Designing a minibinder against a Methanofollis nucleotidyltransferase domain

The target is a nucleotidyltransferase domain-containing protein from Methanofollis, and the sequence used may be just one domain of it. The site is a helical surface where hydrophobic and charged side chains mix.

Target sequence: MSAVEEAIERLRTVEGFKKVRFVILYGSVARGDAREGSDIDLCVFFDGSPAEASRFRFLALAELFSDRYDLQIFQQLPLYVRVECLRGRVLYCPDERFLYDVAVETIREFDAFKHRLYDYIGERAMP

Starting binder, 64 residues: MLEEKLETLEEIYEFFEEFYEDWYEKLKEKGTKKQLKIFLETMKEIFEDFEEFIEEFKKELEKQ

The binder lays two helices across this site. Residues numbered up to 64 below are the binder's, and those numbered 80 and above are the target's. Every structure and every effect of a sequence change is inferred by computation, with nothing measured. Each variant is built on and compared with the current lead, initially the starting binder.

Q: Are F19Y and E45M predicted to make this binder stickier to the target?

A: No, less sticky. Y19 keeps the phenylalanine's contacts with V83, L86, R87 and I107 and adds a hydrogen bond to the A103 backbone. M45 removes a negative charge near D111 but hardly reaches the target. Both look helpful, yet F16 leaves V83 and D22 loses its salt bridge to R87, which may outweigh the gains.

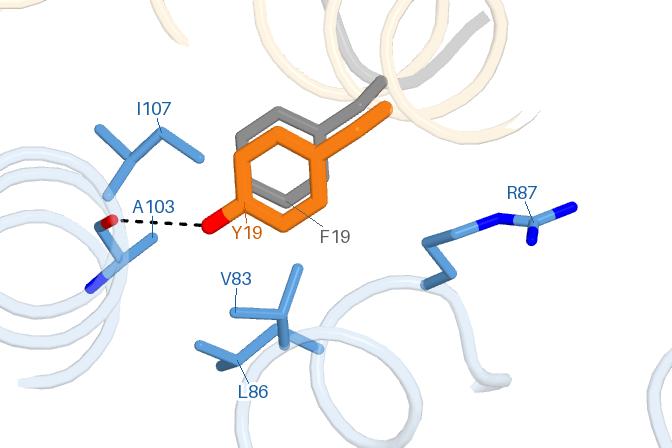
F19Y near target V83, L86, R87, A103 and I107, with the old side chain gray, the new one orange and target residues blue. Dashes in these pictures mark polar contacts in a single prediction; the description keeps to bonds found in a majority of the models.

Q: For predicted binding, is the K5F and D49W variant an upgrade or a downgrade?

A: A large downgrade. K5 lies against R124 and A125, whereas F5 finds no lasting contact. W49 rests on K114, L117 and Y118 and avoids the aspartate's repulsion from D111, but gives up its salt bridge to K114. The added aromatic surface apparently cannot repay these losses.

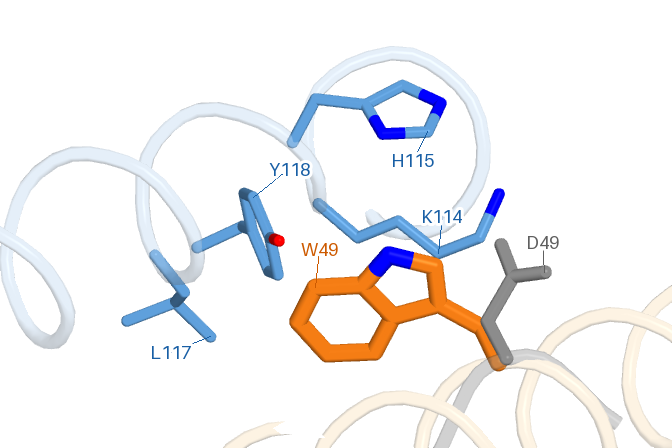
D49W beside target K114, L117 and Y118.

Q: Is F19V with G31Y a predicted upgrade?

A: No, a severe downgrade, with no reliable placement on the target. Valine is probably too short to fill the ring's place among V83, L86, R87 and I107. But G31, which only grazes Y100, sits in the binder's loop, where losing glycine's flexibility could also hurt.

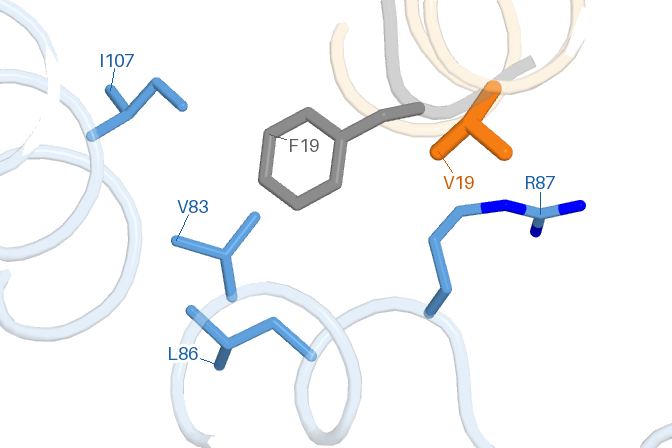
F19V overlaid on the earlier design's pose, with target V83, L86, R87 and I107.

Q: Do I38E and F39L strengthen or weaken the modelled complex?

A: They weaken it greatly, leaving its arrangement uncertain. I38 rests against V104 and R108. Glutamate might pair with the arginine, but makes a poor neighbor for the valine. F39 only skims V104 and I107, so its ring may matter more to the binder's own fold.

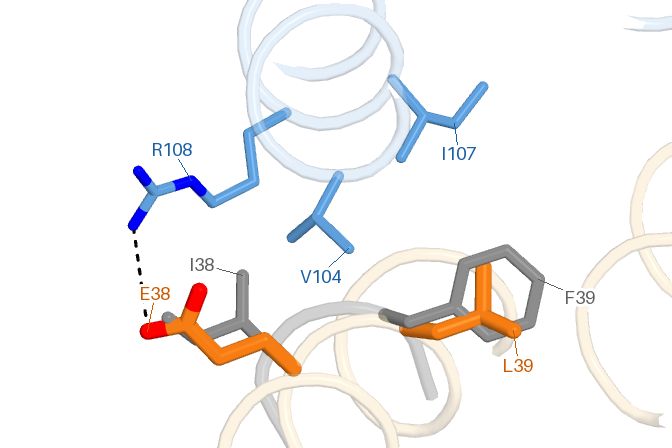
I38E and F39L near target V104, I107 and R108.

Q: Should we expect I38Q and T42R to make the binder stickier?

A: No, far less sticky. Q38 loses R108 and scarcely meets V104. Threonine 42 fits against I107, R108 and D111, while arginine keeps the first two and forms no salt bridge with D111. Helix 1 contacts shift too, with F15 leaving R87 and K26 leaving Y100, suggesting that the binder sits differently.

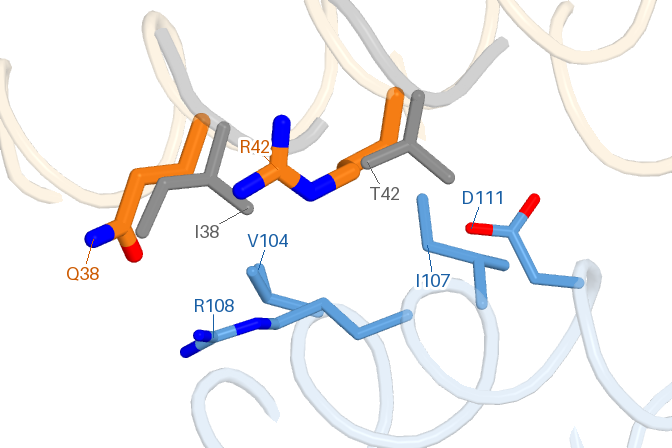
T42R and I38Q with target V104, I107, R108 and D111.

Q: Is the F39V and I46V variant a predicted upgrade or downgrade?

A: A steep downgrade, and no dependable binding position emerges. I46 normally nestles against I107, F110 and D111, while F39 is at the fringe of the contact. Both substitutions remove hydrophobic bulk, which could leave gaps at the interface or between the binder's helices.

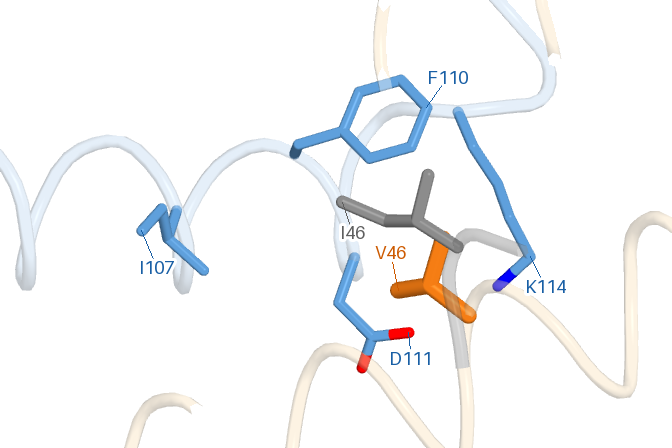
I46V beside target I107, F110, D111 and K114.

Q: Does F15H with F39I come out as an upgrade in the prediction?

A: No, a major downgrade. F15 covers V83, E84 and R87. The more polar histidine lets go of R87 and reaches Y80, hydrogen bonding to its backbone. I39 touches I107 more firmly than F39, but I46 loses I107 and T42 loses R108. The new contacts seem a poor exchange for the original fit.

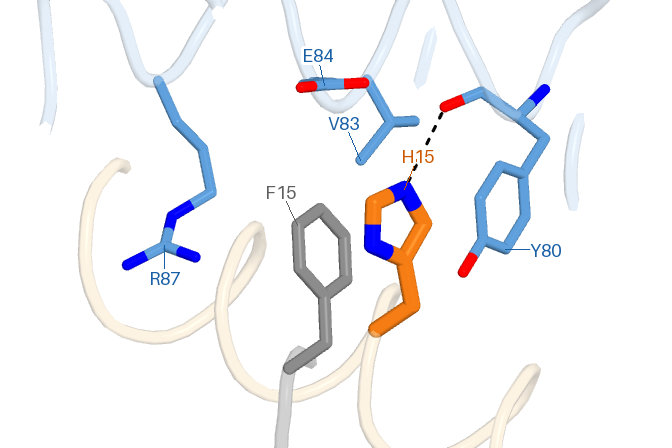
F15H among target Y80, V83, E84 and R87.

Q: Are K5P and L27F expected to strengthen or weaken the complex?

A: To weaken it sharply. P5 keeps A125 but loses R124, and proline can disturb a helix. F27 meets Y100 and V104 just as leucine does, so its bulk brings no new partner. Farther away, I46 again comes off I107.

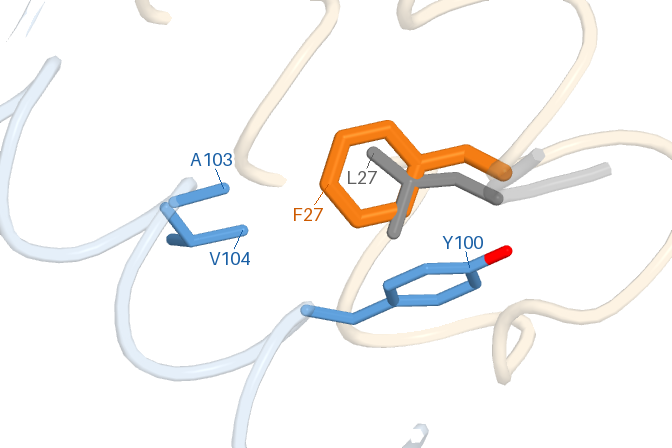
L27F near target Y100, A103 and V104.

Q: Do L9K and G31T make the binder stickier in the prediction?

A: No, much less sticky, and the binder cannot be placed with confidence. L9 lies against I121, a hydrophobic contact poorly suited to a charged lysine. Threonine replaces the loop glycine near Y100 and may strain the turn. Either could be responsible.

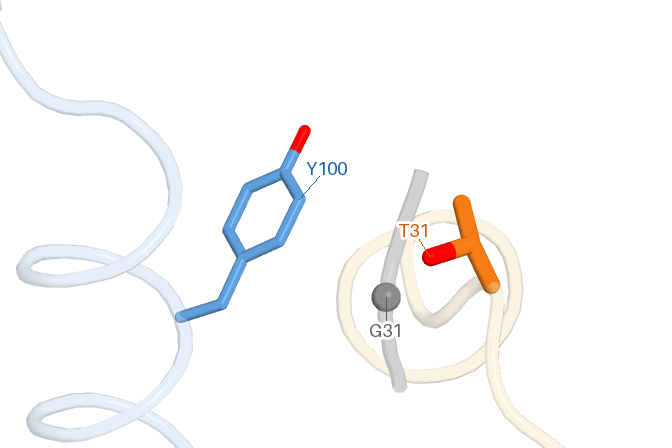
G31T overlaid on the earlier design's pose, beside target Y100.

Q: For predicted binding, is the F16L and W23Y variant an upgrade or a downgrade?

A: Neither; it is a sideways move, and is not kept. L16 holds F110 but gives up V83 and I107. Y23 preserves tryptophan's hydrogen bond to the L86 backbone and its contact with A103, trading L99 and Y100 for the L86 side chain. Elsewhere F50 gains F110 and E60 gains M126, perhaps compensating for the smaller side chains.

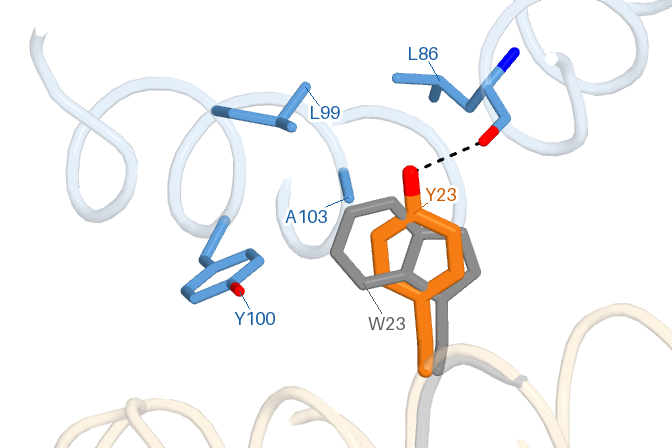
W23Y among target L86, L99, Y100 and A103.

Q: Is Q35R with F53L a computed upgrade?

A: No, a drastic downgrade, with no trustworthy model of the complex. Q35 hydrogen bonds to D101 and touches V104, and the longer arginine may not fit there despite its complementary charge. Leucine removes a ring that lies against Y118 and I121. This pair cannot tell us which change matters.

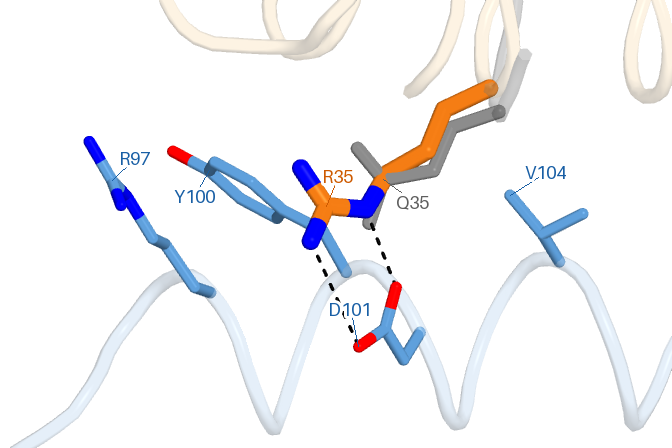
Q35R near target R97, Y100, D101 and V104.

Q: Do E18Y and T42E strengthen or weaken the predicted complex?

A: They weaken it. Y18 still leans on R87 but cannot form glutamate's salt bridge. E42 keeps threonine's neighbors and gains a salt bridge to R108, at the price of a negative charge next to D111. With opposite target charges so close together, attracting one can mean repelling the other.

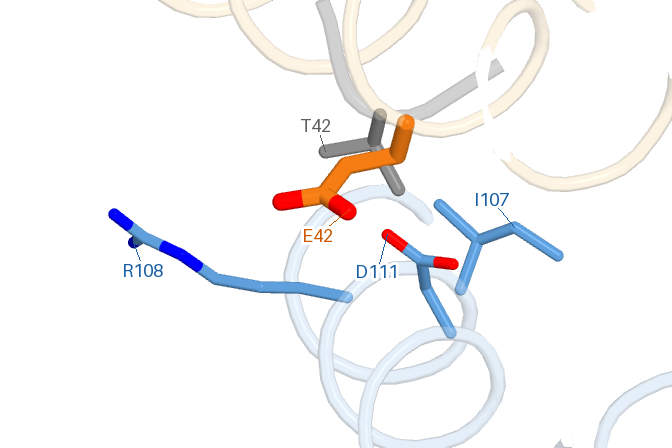
T42E beside target I107, R108 and D111.

Q: Are K5Q and F53Q predicted to make the binder stickier?

A: Yes, stickier, and this variant becomes the current lead. Q5 removes the positive charge near R124 and only brushes G122. Q53 keeps Y118 but releases I121. Meanwhile F50 gains F110, and E45 no longer crowds D111. Less repulsion may help, although K5F and K5P also remove that charge and their variants fare badly.

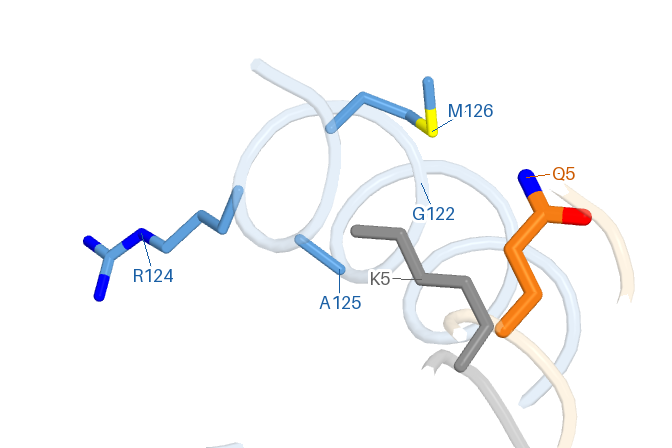
K5Q near target G122, R124, A125 and M126.

Q: Is the L27F and T42Y variant expected to be an upgrade or a downgrade?

A: A large downgrade. F27 again merely keeps Y100 and V104. Y42 hydrogen bonds to R108 and stays against D111, but loses threonine's contact with I107. F16 and I46 lose I107 as well, and I38 leaves R108, as though the larger rings prop the binder away from the surface.

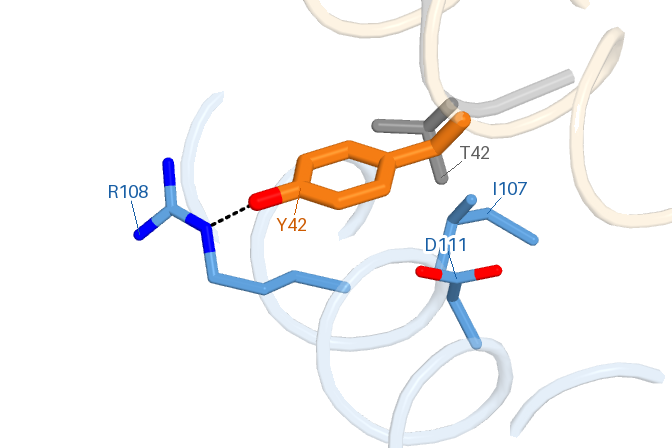
T42Y with target I107, R108 and D111.

Q: Is E18M with E45R a predicted upgrade?

A: Yes, an upgrade, and both substitutions join the current lead. M18 gives up the salt bridge to R87 but stays against that side chain, which D22 still pairs with. E45 hardly engages D111 or K114, whereas R45 forms a salt bridge with D111, a plausible source of the gain. I46 also picks up K114, and F57 reaches G122.

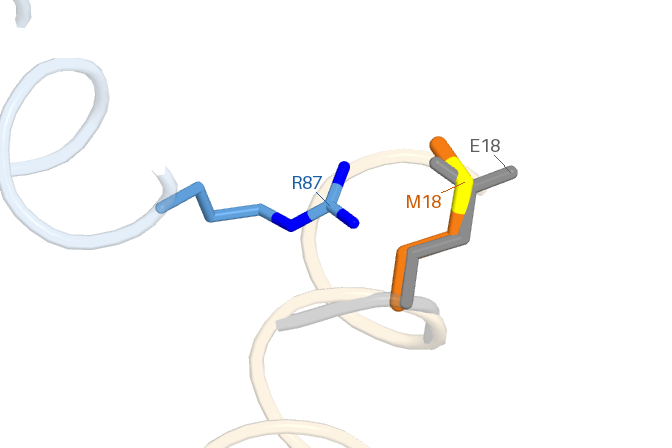
E18M beside target R87.

Q: Do Q5Y and T42K strengthen or weaken the modelled complex?

A: They weaken it. In the current lead, Q5 touches I121 and hydrogen bonds to the backbones of I121 and R124. Y5 bonds to the Y118 backbone instead and lies along I121, G122 and A125, while L9 loses I121. K42 gains a salt bridge to D111, but positions 16, 42 and 46 all lose I107. That hydrophobic contact seems worth more than the new charge pair.

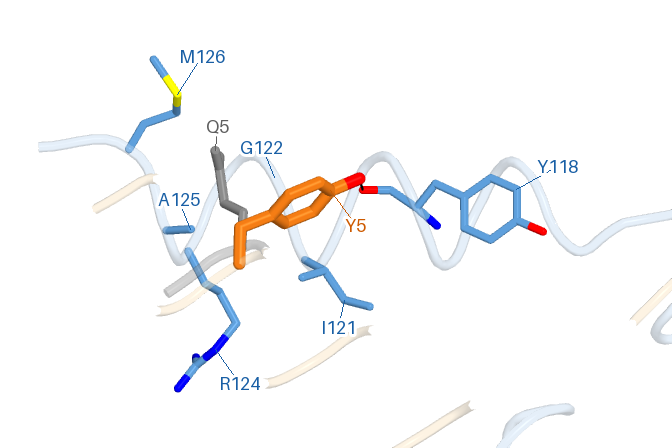
Q5Y near target Y118, I121, G122, R124 and A125.

Q: Should F16L and K30R make the binder stickier, as predicted?

A: Yes, stickier, and both are kept. L16 again holds F110 while releasing V83 and I107. R30 retains lysine's salt bridge to E96 and contact with Y100, and now also lies against E96. T8 gains I121, while I46 loses K114. Since F16L with W23Y is neutral, arginine may supply the gain, but neither substitution is tested alone.

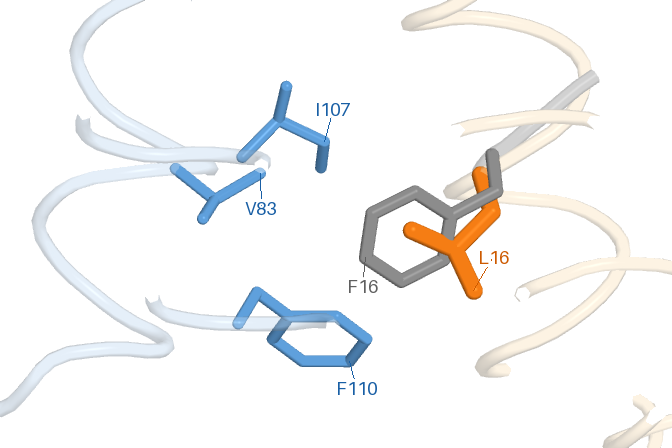
F16L with target V83, I107 and F110.

This variant is the overall best, carrying K5Q, F16L, E18M, K30R, E45R and F53Q. Its interface is modelled with confidence, and its predicted binding is far better than the starting binder's.

Final sequence: MLEEQLETLEEIYEFLEMFYEDWYEKLKERGTKKQLKIFLETMKRIFEDFEEQIEEFKKELEKQ

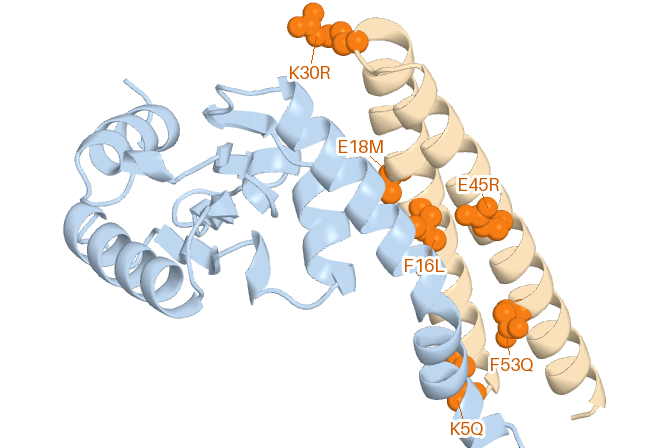
The final complex, with the target pale blue, the binder pale orange and side chains that differ from the start as orange spheres.

What does this target want from a binder? Since substitutions come in pairs, each preference is an inference. The predictions favor a close hydrophobic fit: phenylalanines at binder positions 15 and 19 over target V83 and R87, W23 reaching L86 and Y100, L27 and I38 on V104, and T42, M43 and I46 around I107. Leucine at 16 suffices against F110, with F50 alongside, and L9 covers Y118 and I121.

Around this core they favor complementary polar partners: D22 for R87, R30 for E96, Q35 for D101, R45 for D111 and D49 for K114. Glutamine suits positions 5 and 53, and methionine suits 18.

They disfavor long or bulky side chains at 42, a ring at 27, polar ones at 38, smaller ones at 39 and replacement of the loop glycine at 31. Above all, they favor keeping the binder seated on I107 over adding a hydrogen bond or salt bridge that disturbs the fit.